# Mutating a minibinder against a Streptomyces tail terminator

The target is a tail terminator protein from Streptomyces.

Target sequence: MPWQSRLPAAIDGLVTAFKGWPRIGGADVTVRDGPSTSQSTVMEVVTVGWTGGEDAMGADSTLVNAGLGDADREQLTIRCVVAVLRGSDDISGARKRAYELLTEAGAAIAADRKLGGAVMRAWISSHSLDPAQTPQGAQAAITFEVSCDAYSGA

Starting binder sequence: PSSKRIEEIREYYERKRKVLEEILDKLLKNKDGDEKIRQKNIHNTELLLEALEKPITEELYRQIKFGIYVLSHFLVGAGAYTPEELNALFRKYS

Every structure and outcome here is a computed prediction, and none comes from measurement.

Trial 1. Against the starting sequence, the Pro83Lys variant wins on predicted affinity by a wide margin. Pro83, in the binder's fourth helix, only rests against the target's Trp50. Lysine keeps that contact and adds a salt bridge to the target's Asp28 and a hydrogen bond to its Val48 backbone. The likely advantage is a long chain that can lie along an aromatic ring and still deliver a charge beyond it. This variant becomes the parent sequence.

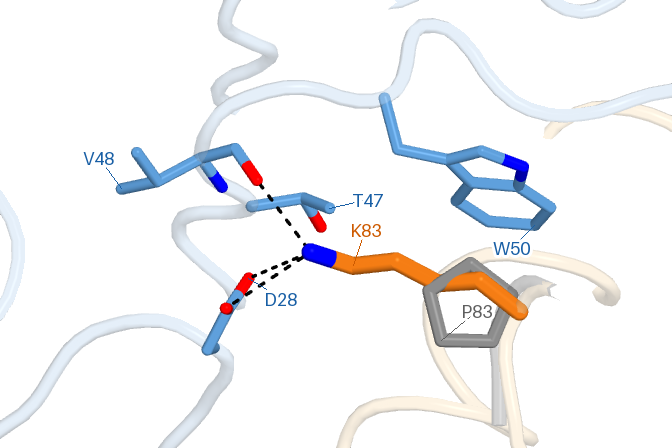
Pro83Lys near the target's Asp28, Val48 and Trp50, with the old side chain in gray, the new one in orange and target residues in blue. In every panel, a dashed line is a polar contact in that particular model; the text follows the consensus of the predictions, so the two can differ.

Trial 2. If Tyr69Trp + Val76Ala is engineered into the third helix, the target is predicted to find the binder a tighter partner. Like tyrosine, Trp69 hydrogen bonds to the target's Thr51 backbone and lies against Gly52, but its larger ring also reaches Val81 and Ala141. Ala76 keeps valine's contact with the target's Trp50 and picks up Val29. Broader nonpolar packing may explain the gain, though the credit cannot be divided. Both mutations join the parent sequence.

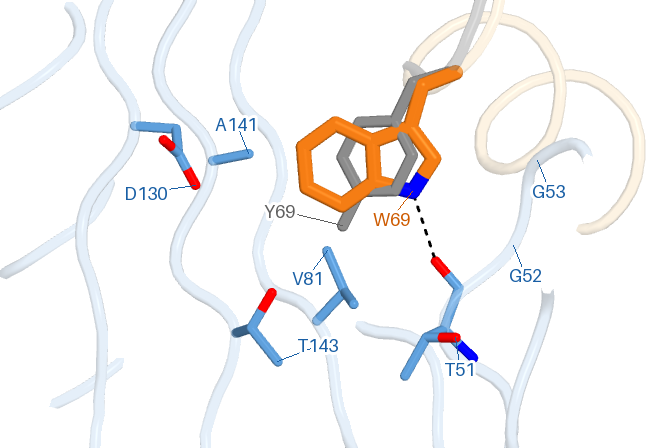
Tyr69Trp among the target's Thr51, Gly52, Val81 and Ala141.

Trial 3. Ala76Ile + Ala78Ser + Lys83Pro hurts predicted binding badly. Proline gives up lysine's links to the target's Asp28 and Val48, and neither Pro83 nor Ile76 retains its contact with Val29. Ser78, like the alanine before it, only grazes the target. Undoing the first trial's gain is an obvious suspect, although the bulkier residue at 76 may contribute. The parent sequence stays.

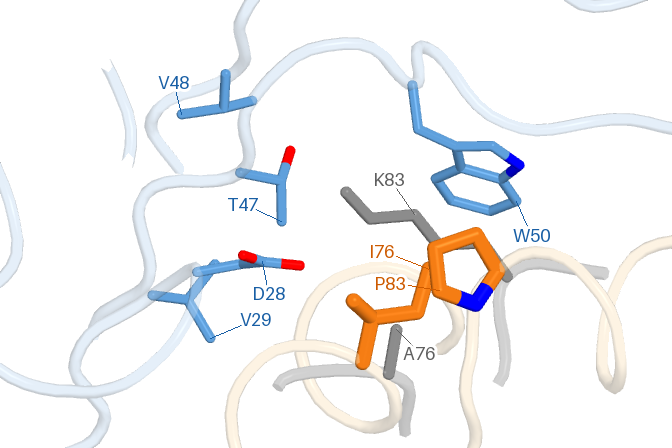
Lys83Pro and Ala76Ile beside the target's Asp28, Val29, Val48 and Trp50.

Trial 4. With Asn44Leu + His73Leu + Lys83Pro, predicted binding stays about level with the parent sequence. Leu44, in the second helix, adds contact with the target's Leu85 and a backbone hydrogen bond to Gln136. Leu73, in the third, loses histidine's hydrogen bonds to the target's Thr47 and Thr51 but still touches Trp50 and Val81. Pro83 again forfeits lysine's polar links, and the binder's Lys36 and Lys40 lose their salt bridges to the target's Asp33. A tie despite these losses suggests that one or both leucines compensate. Nothing is carried forward.

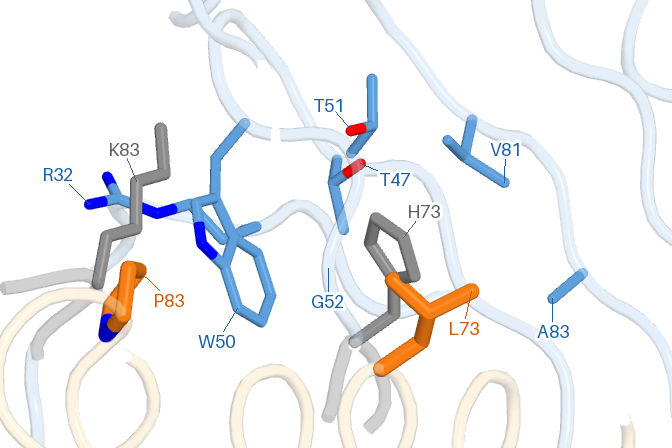
His73Leu and Lys83Pro with the target's Thr47, Trp50, Thr51 and Val81.

Trial 5. Against the parent sequence, Asn44Leu alone roughly ties on predicted affinity. Asparagine touches just the target's Gln136, while leucine again adds Leu85 and the backbone hydrogen bond. However, the binder's Gly67 loses its own bond to Gln136, and its Ala76 slips off the target's Trp50. This looks like an even trade, which points to Leu73 as the likelier source of compensation in trial 4. The parent sequence is unchanged.

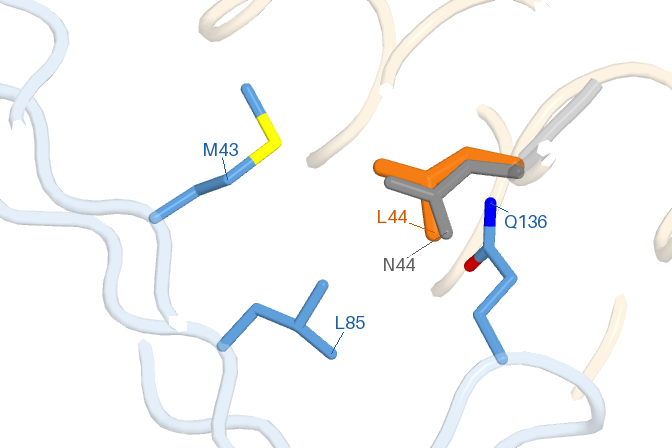
Asn44Leu near the target's Met43, Leu85 and Gln136.

Trial 6. Given Leu48Lys + Val70Lys, the binder is expected to be a far looser partner. In the parent sequence, Leu48 on the second helix covers the target's Pro135 and Gln136, and Val70 on the third sits against Gln139. The variant has no reliably predicted binding position, so its contacts are unknown. Burying charges where nonpolar side chains fitted is a plausible cost. Both mutations are dropped.

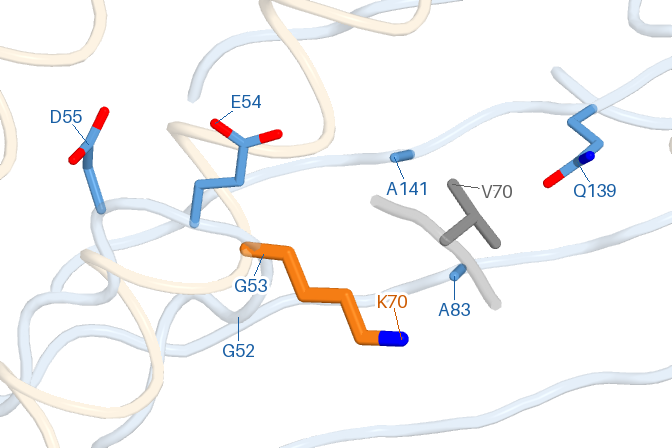
Val70Lys, laid onto the parent's pose, near the target's Glu54, Ala83, Gln139 and Ala141.

Trial 7. Asn41Asp + Leu47Tyr, both in the second helix, severely weakens predicted binding. The original residues are marginal to the interface: Asn41 brushes the target's Met43, and Leu47 its Pro135 and Gln136. A new charge or a larger ring might disturb how this helix settles, but the variant cannot be placed with confidence, and such light contacts do not explain the loss. The pair is discarded.

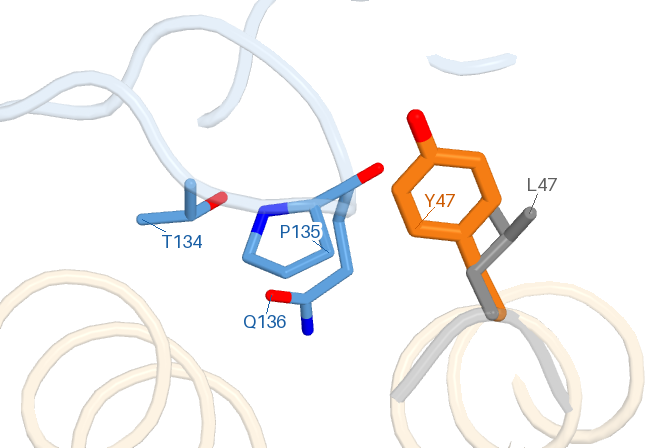
Leu47Tyr, overlaid on the parent's pose, beside the target's Thr134, Pro135 and Gln136.

Trial 8. For Asn41His + Gly67Val + Leu86Val, predicted binding deteriorates sharply, and no dependable complex emerges. In the parent sequence, Gly67 brings the third helix close enough for a backbone hydrogen bond to the target's Gln136, and a branched valine may obstruct that approach. Shortening Leu86 could also weaken the fourth helix's hold on the target's Trp50, while the effect of histidine at the peripheral position 41 is unclear. None of the three is kept.

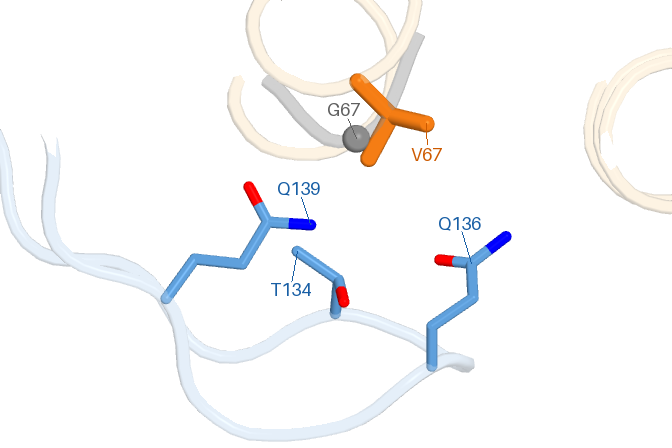
Gly67Val next to the target's Thr134, Gln136 and Gln139.

Trial 9. The Leu71Ile + Ser72Asn + Phe90Tyr variant loses heavily to the parent sequence on predicted affinity. The binder's Ser72 normally hydrogen bonds to the target's Gly53 backbone, its Phe90 lies over Gly53 and Glu54, and its Leu71 hardly reaches Gln136. The variant's placement is too uncertain to give new contacts. Two mutations enlarge residues facing the same glycine-rich loop, so crowding is one possible cause. The parent sequence stands.

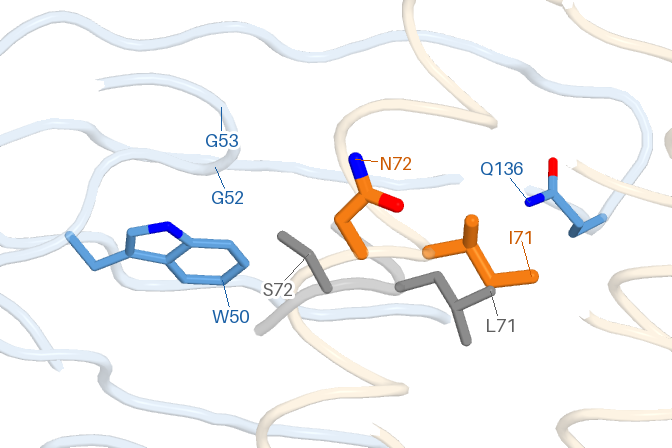
Ser72Asn and Leu71Ile with the target's Trp50, Gly52, Gly53 and Gln136.

Trial 10. With Lys40Met + Asn44Leu + His73Leu built in, the target is predicted to hold the binder more tightly. Met40, in the second helix, gives up lysine's salt bridge to the target's Asp33 and its contact with Thr41, keeping only Met43. Leu44 again reaches the target's Leu85 and bonds to Gln136 through the backbone. Leu73 sheds histidine's hydrogen bonds but packs against the target's Thr47, Trp50 and Val81. This largely nonpolar surface seems to reward greasy side chains over polar ones that must shed water to bind. Since Asn44Leu was neutral alone, the other two are the likelier contributors, though neither is isolated. All three enter the parent sequence.

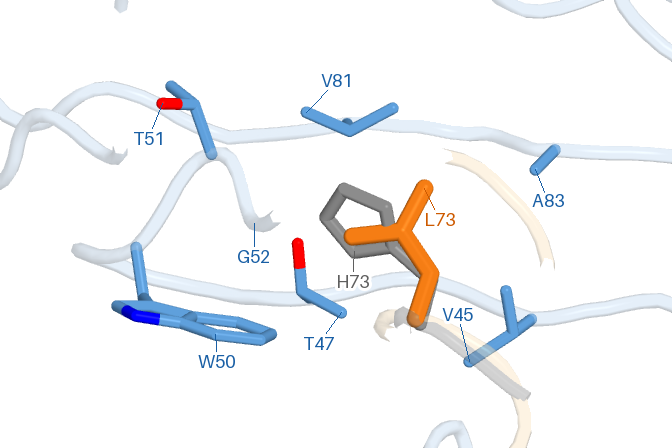
His73Leu facing the target's Thr47, Trp50 and Val81.

Trial 11. Phe66Leu + Gly67Asp, in the third helix, hurts predicted binding. Phe66 spans the target's Asp130, Ala132, Thr134 and Gln139, whereas leucine reaches only Ala132. Asp67 touches the target's Thr134 but brings a charge with no salt bridge to offset it, and the binder's Leu44 and Leu48 lose interactions with the target's Gln136. Either the lost ring or the filled space at 67 could be responsible. The parent sequence keeps both original residues.

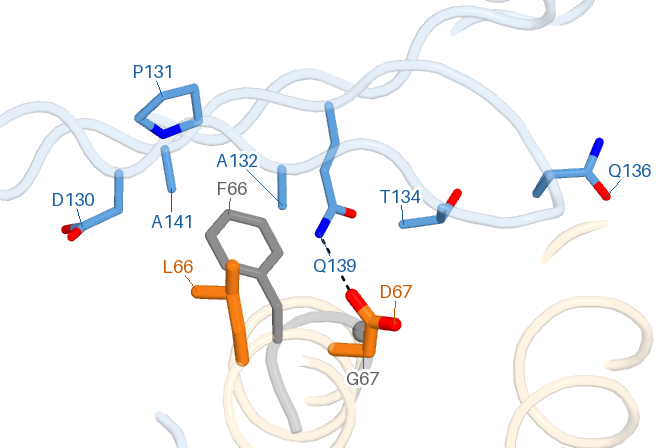
Phe66Leu and Gly67Asp near the target's Asp130, Ala132, Thr134, Gln136 and Gln139.

Trial 12. Relative to the parent sequence, Leu48Arg + Leu60Ile + Phe90Lys brings a steep fall in predicted binding, with no trustworthy pose to inspect. Long cations replace Leu48, which rests on the target's Gln136, and Phe90, which covers Gly53 and Glu54. The binder's Leu60 only skims the target's Pro135. As in trial 6, swapping nonpolar packing for charge may be the problem, and a lysine near the target's Glu54 does not rescue it. The variant is set aside.

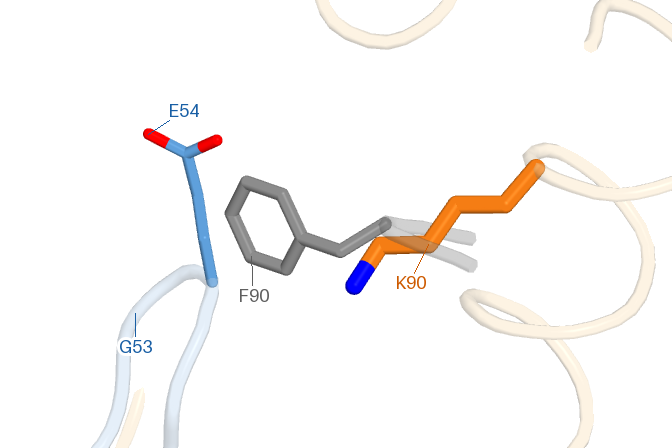
Phe90Lys, superimposed on the parent's pose, by the target's Gly53 and Glu54.

Trial 13. Against the parent sequence, Ala76Thr loses on predicted affinity. Both residues touch the target's Trp50, so the contacts do not explain the difference. Threonine is branched like valine, which was removed in a winning variant, and isoleucine, which appeared in a losing one. This spot may simply have little room. Ala76 stays.

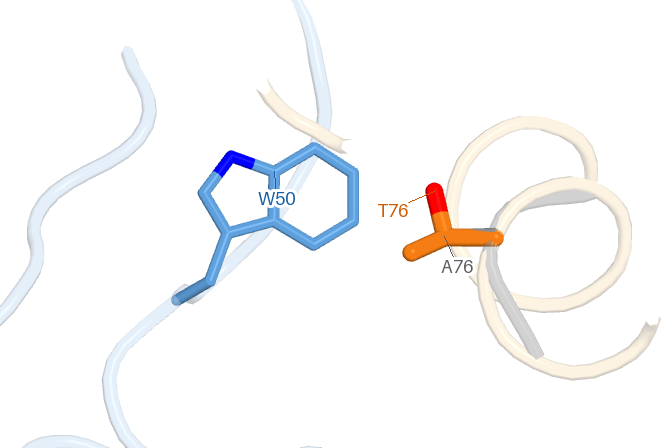
Ala76Thr against the target's Trp50.

Trial 14. If Tyr12Asn + Lys36Asn + Gln63Leu is introduced, the target is expected to find the binder an essentially unchanged partner. Asn12, in the first helix, loses tyrosine's hydrogen bond and packing with the target's Glu54. Asn36 lacks even lysine's faint contact with the target's Val31 and Asp33, while Leu63 touches its Gln133 and Thr134 just as glutamine does. These positions appear forgiving, unless gains and losses cancel. The parent sequence is retained.

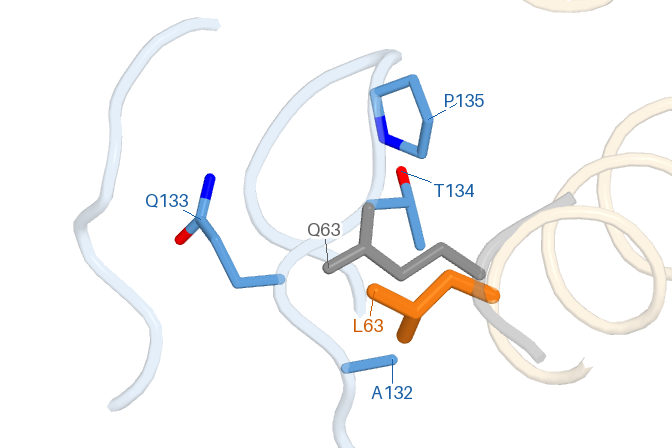
Gln63Leu alongside the target's Gln133, Thr134 and Pro135.

Trial 15. Lys83Phe + Phe90Gln does great harm to predicted binding. Phe83 touches the target's Trp50 and Arg32 but cannot supply lysine's hydrogen bond to the Val48 backbone. Gln90 scarcely meets the target's Glu54, where phenylalanine covered both it and Gly53, and the first helix loses contacts with Glu54 too. The fourth helix probably suffers at both sites, and neither mutation is kept.

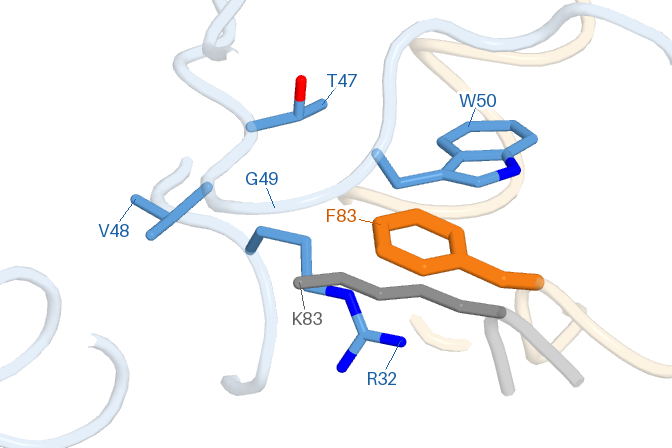
Lys83Phe near the target's Arg32, Val48 and Trp50.

Trial 16. With Leu44Asn + Trp69Phe, predicted binding drops far below that of the parent sequence. Asn44 gives up the target's Leu85 and the backbone bond to Gln136. Phe69 still meets the target's Gly52 and Ala141, but misses Val81 and has no donor for the Thr51 backbone, which both tyrosine and tryptophan engage. Position 44 made little difference in trial 5, so suspicion falls on 69, although the background has since changed. Leu44 and Trp69 remain.

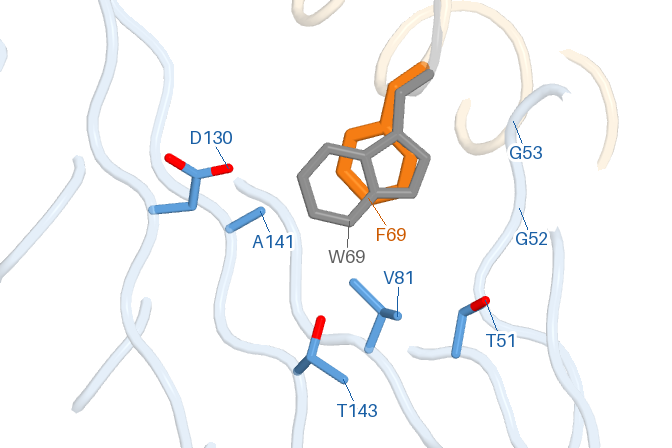
Trp69Phe among the target's Thr51, Gly52, Val81 and Ala141.

Trial 17. The Ile37Gln + Ala78Gln + Leu86Phe variant loses to the parent sequence on predicted affinity. Ile37, in the second helix, sits on the target's Val29 and Val31, while glutamine only brushes Val31. Gln78 remains peripheral, near the target's Met43, and Phe86 touches Trp50 as leucine does. The first helix also loses contacts with the target's Glu54, though that was tolerated in trial 14. Putting a polar group over two valines is the most visible cost, and the variant is not adopted.

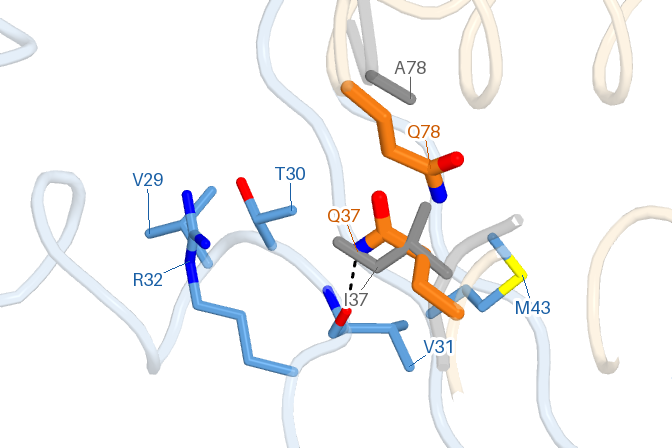
Ile37Gln and Ala78Gln near the target's Val29, Val31 and Met43.

The best design is the one from trial 10, carrying Lys40Met + Asn44Leu + Tyr69Trp + His73Leu + Val76Ala + Pro83Lys. Its interface is modelled with confidence, and it is predicted to bind far better than the starting sequence.

Final binder sequence: PSSKRIEEIREYYERKRKVLEEILDKLLKNKDGDEKIRQMNIHLTELLLEALEKPITEELYRQIKFGIWVLSLFLAGAGAYTKEELNALFRKYS

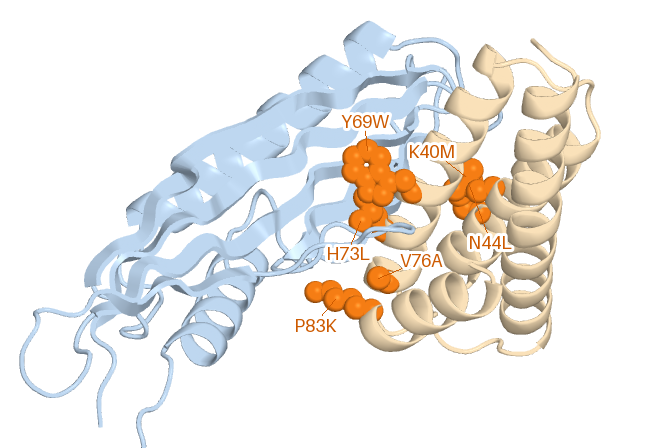
The final complex, with the target in pale blue, the binder in pale orange and side chains that differ from the start as orange spheres.

The predictions favor a binder that surrounds the target's Trp50 with leucines at 73 and 86, a small alanine at 76 and a lysine at 83. Lys83 gives the clearest single gain, and in the final model it keeps its hydrogen bond to the target's Val48 backbone, though not the Asp28 salt bridge. At binder position 69 they favor a large ring with a hydrogen bond donor, with tryptophan reaching both the target's Thr51 backbone and Val81.

Around that center, the favored binder keeps broad aromatic faces at Phe66 and Phe90, small residues at Gly67 and Ser72, and nonpolar side chains at 37, 40, 48 and 70. Most of these preferences are inferred from combined mutations. Its Phe74 also touches the target's Met43, Val45 and Leu85 but was never varied, while positions 12, 36, 44 and 63 look more tolerant. The predictions argue against replacing nonpolar packing with charge, adding bulk at 67, 72 or 76, and giving up the hydrogen bond donor at 69.